# A nanobody against a Chitinophagaceae polyhydroxyalkanoic acid system protein

The target is the polyhydroxyalkanoic acid system protein from a Chitinophagaceae bacterium.

Target sequence: MPNIEMSIPHSIGQEEALTRIKKLIGNVQTKFAGQVKDVQEEWNGNEGAFSFSVMGMAISGKLTVNNSEVALDGKLPLAASMFQGKIKELIADEAKKVLS

Starting nanobody, numbered sequentially along the chain: QVQLQESGGGLVQAGGSLRLSCAASGRIRSIKVAGWFRQAPGKEREFVAAILWSSGDTNYADSVKGRFTISRDNAKNTVYLQMNSLKPEDTAVYYCAAIIRDIDGDRGLYWGQGTQVTVSS

Co-folded model of the target and the binder:
Amino acid sequence: MPNIEMSIPHSIGQEEALTRIKKLIGNVQTKFAGQVKDVQEEWNGNEGAFSFSVMGMAISGKLTVNNSEVALDGKLPLAASMFQGKIKELIADEAKKVLS
Amino acid sequence: QVQLQESGGGLVQAGGSLRLSCAASGRIRSIKVAGWFRQAPGKEREFVAAILWSSGDTNYADSVKGRFTISRDNAKNTVYLQMNSLKPEDTAVYYCAAIIRDIDGDRGLYWGQGTQVTVSS
Repeated sequence: MPNIEMSIPHSIGQEEALTRIKKLIGNVQTKFAGQVKDVQEEWNGNEGAFSFSVMGMAISGKLTVNNSEVALDGKLPLAASMFQGKIKELIADEAKKVLS
Repeated sequence: QVQLQESGGGLVQAGGSLRLSCAASGRIRSIKVAGWFRQAPGKEREFVAAILWSSGDTNYADSVKGRFTISRDNAKNTVYLQMNSLKPEDTAVYYCAAIIRDIDGDRGLYWGQGTQVTVSS
């Protein structure tokens, strides 16, 4: 199954990064209204599970907020891999904005 | 340049069948993955079916499983959608999409212009 694996470096420490990432994820449905639907997230400490849909395609994964990076491992159905490059670019752009 | 052109849409009664074709043309080195999406009036475009070009592996939306079949003809750079047991809720503009590597080695997502499928009761 195709997947997205990313690491976004940061230097703001785990606690601050976690706060900012939770805020970013909480705002995703509003910021990208009409593009993503059914955004869900569940957190266990510094690990989060997320899911959403784009054009009826379910995407899911987990992220881990560490002291110097945020790691992401996402699973994509075959059709969503058509958009893998754009998905990675969007994630990197948004994460870099909040973690800088 | 690379272009995708759909054909085979039209008006059909519920329970009927249609076969859509999408021919890729232009400066193509390889097709990586191709698929079909549809957009009904007042709704967002949604996934229908996809096929990985190298392996033939397929993936379908739940709403069409068992009724629709995606296939490809590598020699013709063409992807097909066989639609059986059509329902009025299948009415939509159907779009072909593909990830294609062109002759220059650049890889991109291409969309067709769409073909109307109308299923009457």

All structures and outcomes here are computed predictions, and none has been checked by experiment.

## CDR2 and the edge of CDR3

Round one puts aspartate in place of Leu52 and serine in place of Asp57 in the binder's CDR2, and leucine in place of Arg107 in CDR3. Together they are predicted to leave the nanobody binding less tightly. In the starting design, our first reference, Leu52 rests against target Leu78, Asp57 grazes it, and Arg107 has no lasting contact. The variant cannot be placed with confidence, so no one mutation can be blamed.

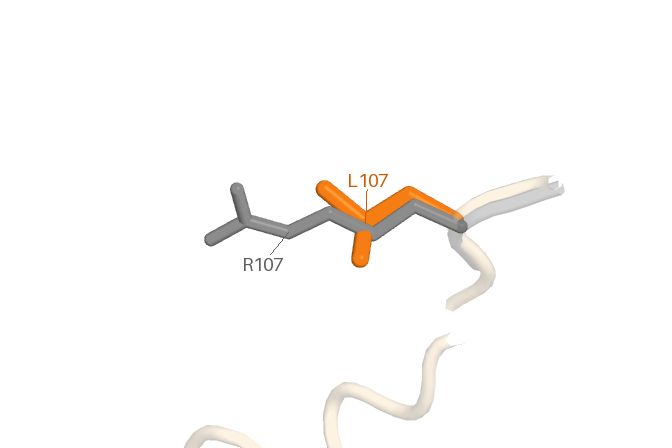
Leucine (orange) in place of Arg107 (gray), with the variant laid onto the earlier pose and no target residue (blue in other views) close enough to draw. Only one of the repeated predictions is pictured each time, with dashes for its possible hydrogen bonds; a bond that most other predictions lack is treated as absent in the text.

Round two puts lysine in place of Asn59 in CDR2. This variant is expected to bind less strongly. Asn59 lies against target Leu78, but the lysine variant has no reliable pose, so the contacts leave the loss unexplained.

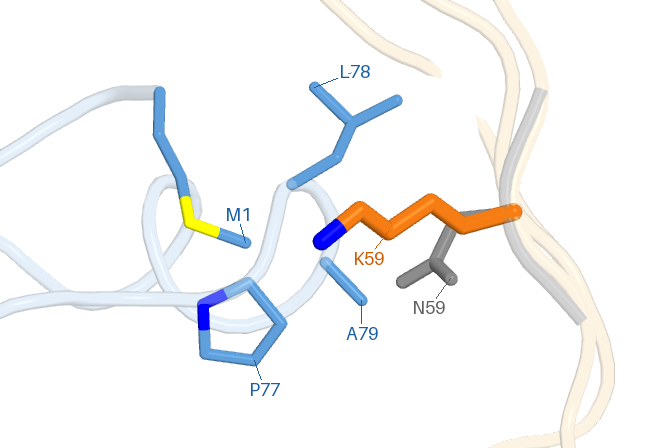
Lysine in place of Asn59, laid onto the earlier pose, with target Met1, Pro77, Leu78 and Ala79.

## CDR1 and CDR3 around target Met82

Round three puts tyrosine in place of Ile99 in CDR3. In the model it behaves as an improved binder, and it becomes the reference. Both side chains pack against target Met82, a flexible, nonpolar residue on a helix. Elsewhere, binder Leu109 gains Met82 while binder Ala50 loses target Leu78, so the benefit may come from a resettling of the neighbours around the ring.

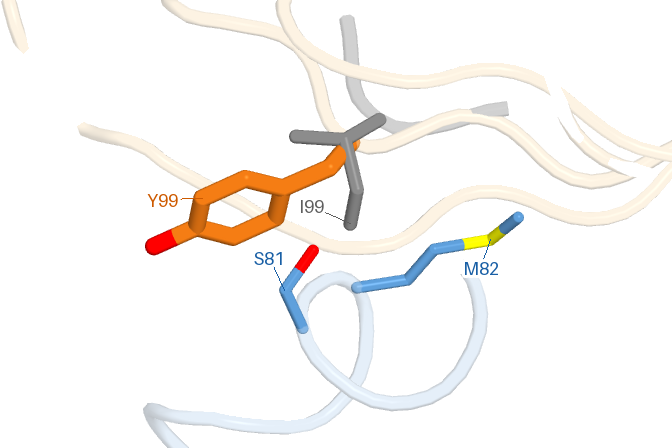
Tyrosine in place of Ile99, with target Ser81 and Met82.

Round four puts threonine in place of Gly35 in CDR1, asparagine in place of Asp57, and isoleucine back in place of Tyr99. The prediction places this far below the reference. Beforehand, Gly35 just reaches target Met82, Tyr99 packs against it and Asp57 brushes target Leu78; afterwards there is no dependable pose. Undoing the tyrosine plausibly costs something, and threonine may crowd position 35, but the effects cannot be separated.

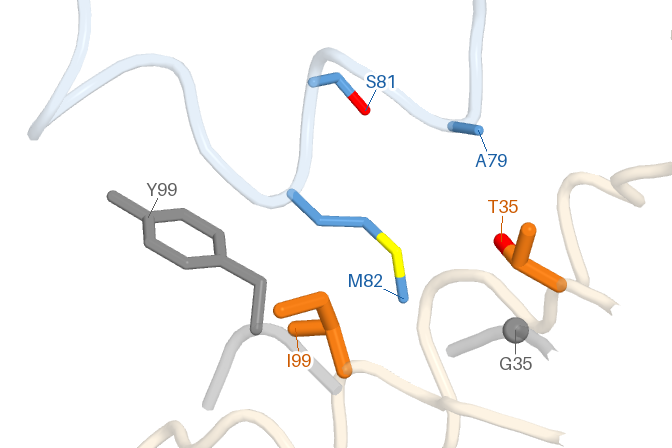
Isoleucine in place of Tyr99 and threonine in place of Gly35, with target Ala79, Ser81 and Met82.

Round five puts phenylalanine in place of both Ala34 and Ala97, and valine in place of Tyr99. The model says this greatly weakens the interface. The two alanines only skim target Met82, which the tyrosine contacts properly, and the variant finds no convincing placement. Two new rings may be more than this region can hold, though neither is tested alone.

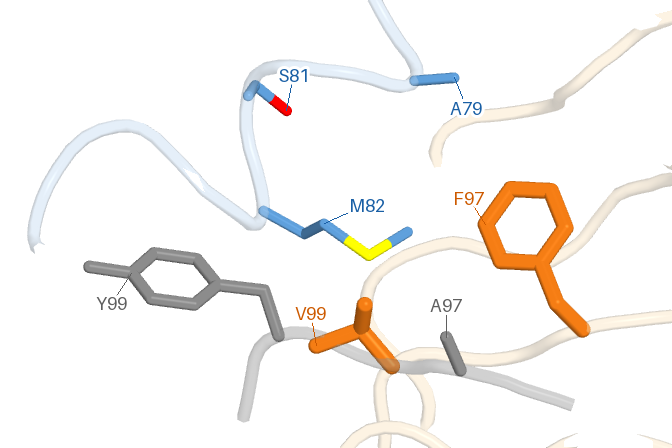
Valine in place of Tyr99 and phenylalanine in place of Ala97, with target Ala79, Ser81 and Met82.

Round six puts isoleucine in place of Val33 in CDR1 and proline in place of Leu109 in CDR3. The pair is predicted to tighten binding, and both join Tyr99 in the reference. Val33 at this stage touches only target Met82, whereas isoleucine, one carbon larger, also reaches Leu78 and Ser81. Proline keeps the leucine's contacts with target Met82 and Phe83 and adds Lys86. Wider coverage of this helical surface is the likely benefit, and either mutation could supply it.

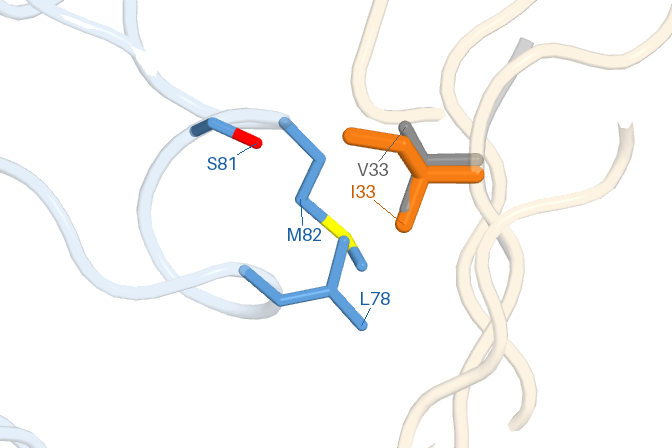
Isoleucine in place of Val33, with target Leu78, Ser81 and Met82.

## CDR2 against target Leu78

Round seven puts valine in place of Ala50 and serine in place of Thr58. The variant is expected to bind about as strongly as the reference, and is not kept. Ala50 by now touches target Leu78 again, along with Ala79, and valine does the same. Serine gives up the threonine's faint contact with Leu78, and binder Ile33 also loses that residue, at no evident net cost.

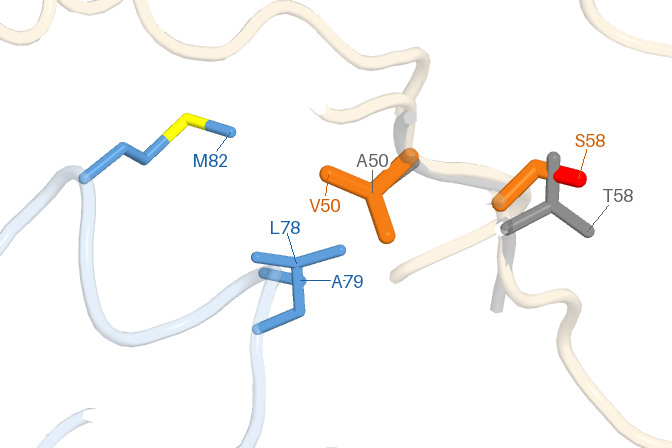
Valine in place of Ala50 and serine in place of Thr58, with target Leu78, Ala79 and Met82.

Round eight puts isoleucine in place of both Leu52 and Asn59, and glutamate in place of Asp57. It behaves in the model as a severely compromised binder. All three original residues meet target Leu78, the aspartate only lightly. Isoleucine branches close to the backbone and may fit poorly here, but without a trustworthy pose that is conjecture.

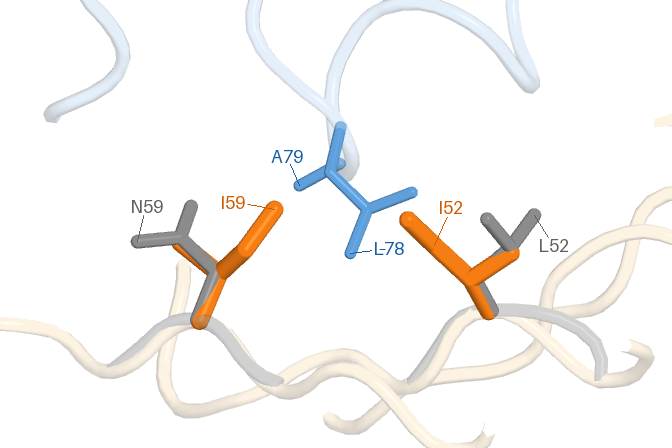
Isoleucine in place of Asn59 and Leu52, laid onto the earlier pose, with target Leu78 and Ala79.

## Small binder residues beside target Met82

Round nine puts tyrosine in place of Gly35. The calculation ranks it far below the reference. Glycine makes only glancing contact with target Met82, and with tyrosine the complex has no well-defined arrangement. I infer that there is little room for a side chain here, which also fits the threonine in round four.

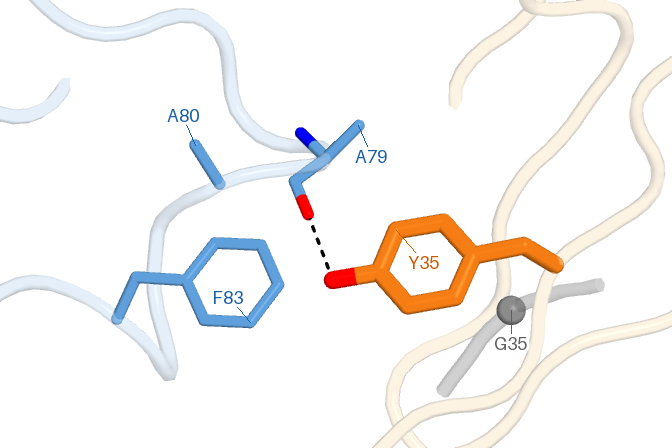
Tyrosine in place of Gly35, with target Ala79, Ala80 and Phe83.

Round ten puts valine in place of Ala97. According to the model, this weakens the interface. Valine grazes target Met82 just as alanine does, while binder Ile33 loses target Leu78 and binder Pro109 loses Met82. With these neighbours, the extra bulk seems to disturb existing packing without adding any.

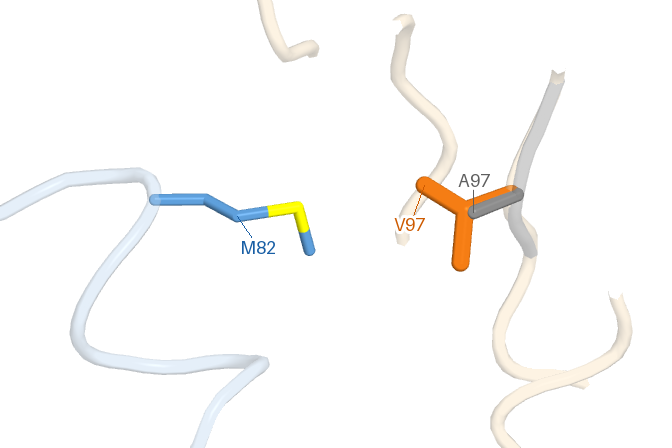
Valine in place of Ala97, with the old binder laid onto the new pose beside target Met82.

## CDR2 and CDR3 across the helical surface

Round eleven puts aspartate in place of Leu52, phenylalanine in place of Tyr99 and asparagine in place of Gly108. Predicted binding stays about as tight, and the reference stands. Aspartate retains the leucine's contact with target Leu78. Tyr99 now touches target Met82 and Gln84, of which phenylalanine keeps only Met82, and asparagine loses the glycine's light touch on Met82 and Lys86. In this combination, neither the tyrosine hydroxyl nor a nonpolar residue at 52 appears essential.

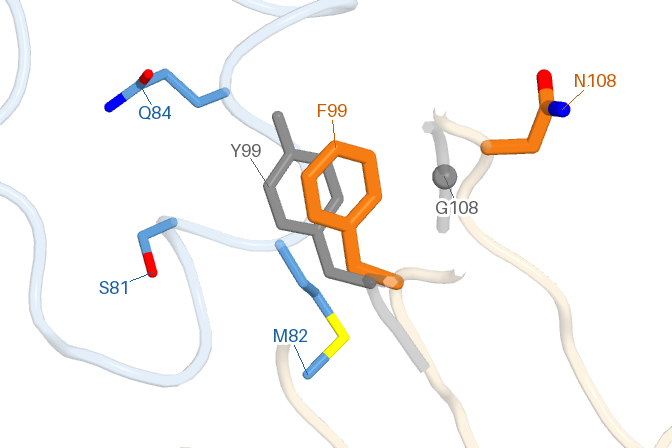
Phenylalanine in place of Tyr99 and asparagine in place of Gly108, with target Ser81, Met82 and Gln84.

Round twelve puts valine in place of Ala50 on its own. The variant is expected to bind about as strongly, and is set aside. As in round seven, valine covers the same target Leu78 and Ala79 as alanine, while binder Ile33 slips off Leu78. The larger side chain is accommodated but finds no new partner.

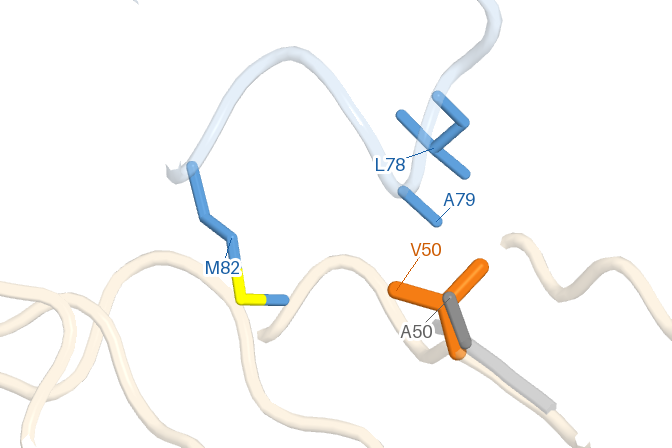
Valine in place of Ala50, with target Leu78, Ala79 and Met82.

Round thirteen puts proline in place of Asp57. The modelled binder is equivalent to the reference, which stays. Either residue merely brushes target Leu78, suggesting that the charge contributes little and the backbone tolerates proline's constraint.

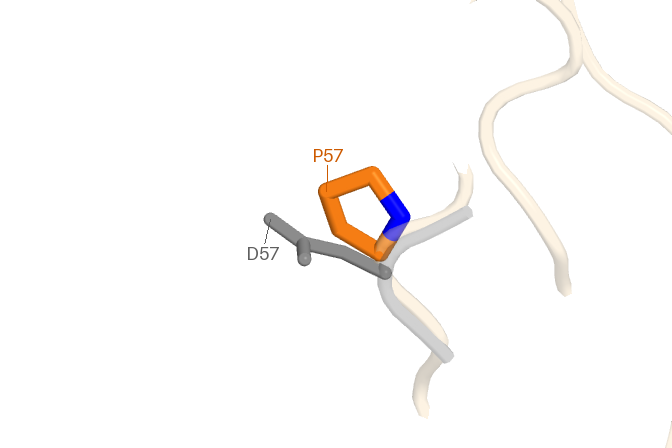
Proline in place of Asp57, with no target residue close enough to draw.

Round fourteen puts valine in place of each of Ala50, Ala97 and Tyr99. The prediction places the trio above the reference, and all three are carried forward. Val50 adds target Met82 to Leu78 and Ala79, Val97 packs against Met82 where alanine only grazes it, and Val99 keeps Met82 while giving up Gln84. Binder Leu52 loses target Leu78, and binder Pro109 loses Met82.

Taken singly, Val50 makes no predicted difference and Val97 is unfavorable, so context matters. Perhaps removing the ring at 99 lets the three valines close around the methionine together, although Val99 is never tested alone.

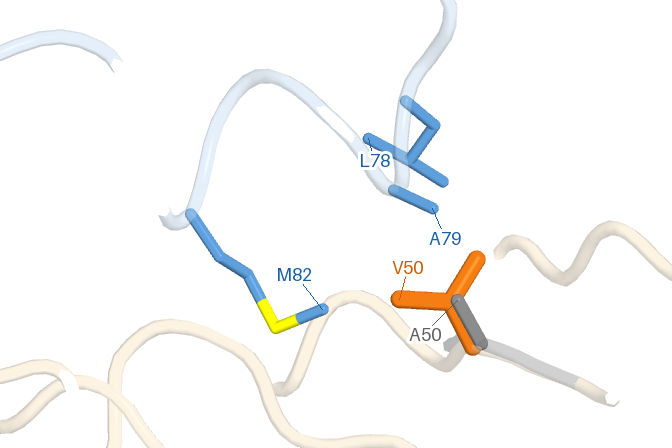
Valine in place of Ala50 within the triple mutant, with target Leu78, Ala79 and Met82.

## The CDR2 rim

Round fifteen puts proline in place of Asp57 on the new reference. The model says the interface is left intact, with no gain, and the mutation is not kept. Proline again skims target Leu78 as aspartate does, consistent with a peripheral position.

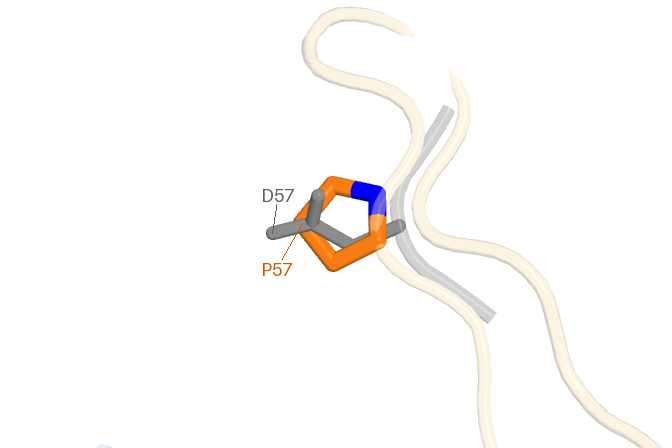
Proline in place of Asp57, with no target residue near enough to show.

Round sixteen puts proline in place of Asp57, serine in place of Thr58 and lysine in place of Asn59. Binding is predicted to be about as tight, so the reference holds. Position 57 still grazes target Leu78, and 58 has no stable contact either way. Asn59 has by now lost its contact, whereas lysine lies against Leu78, presumably through its nonpolar stem. The penalty for lysine in round two therefore seems to depend on its surroundings.

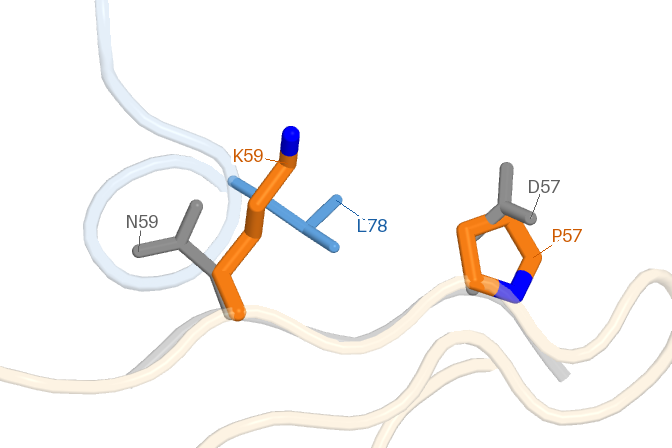
Proline in place of Asp57 and lysine in place of Asn59, with target Leu78.

## The whole interface

The best design comes from round fourteen and carries Ile33, Val50, Val97, Val99 and Pro109. It is predicted to bind far better than the start, with moderate confidence in the modelled interface.

Final sequence: QVQLQESGGGLVQAGGSLRLSCAASGRIRSIKIAGWFRQAPGKEREFVAVILWSSGDTNYADSVKGRFTISRDNAKNTVYLQMNSLKPEDTAVYYCVAVIRDIDGDRGPYWGQGTQVTVSS

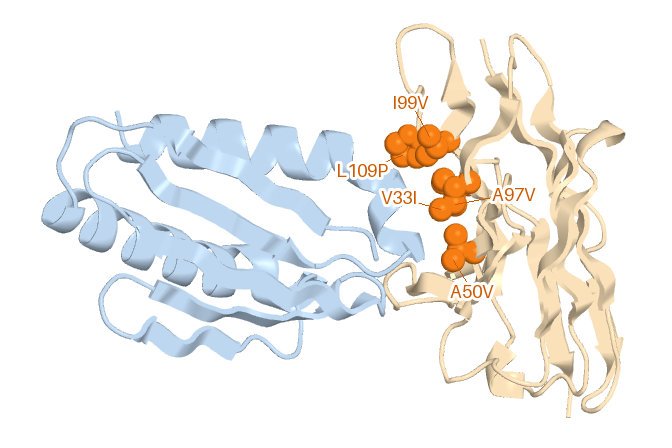
The final complex, with the target pale blue, the binder pale orange and the side chains that differ from the start as orange spheres.

The predictions favor a closely fitted nonpolar surface around target Met82, built from medium-sized, branched side chains at binder positions 33, 50, 97 and 99. Ile33 and Val50 also cover target Leu78, and Pro109 meets target Phe83. The three valines are favored as a set.

The binder's framework supplies the rest, in contacts present at both start and finish but never probed by mutation. Its aromatic Phe37 lies against target Met55, Met57, Met82 and Phe83, and its Trp111 against Phe83. Binder Phe47 touches target Met57 and Ala79 and forms a backbone hydrogen bond with Met55, while binder Glu44 makes a salt bridge with target Lys37.

The predictions favor keeping glycine at binder position 35 and avoiding the combinations that put aromatic rings at 34 and 97 or isoleucines at 52 and 59. No variant with mutations at 52 or 57 to 59 brings a predicted gain. The favored changes all lie around target Met82, where each side chain's size seems best chosen together with its neighbours.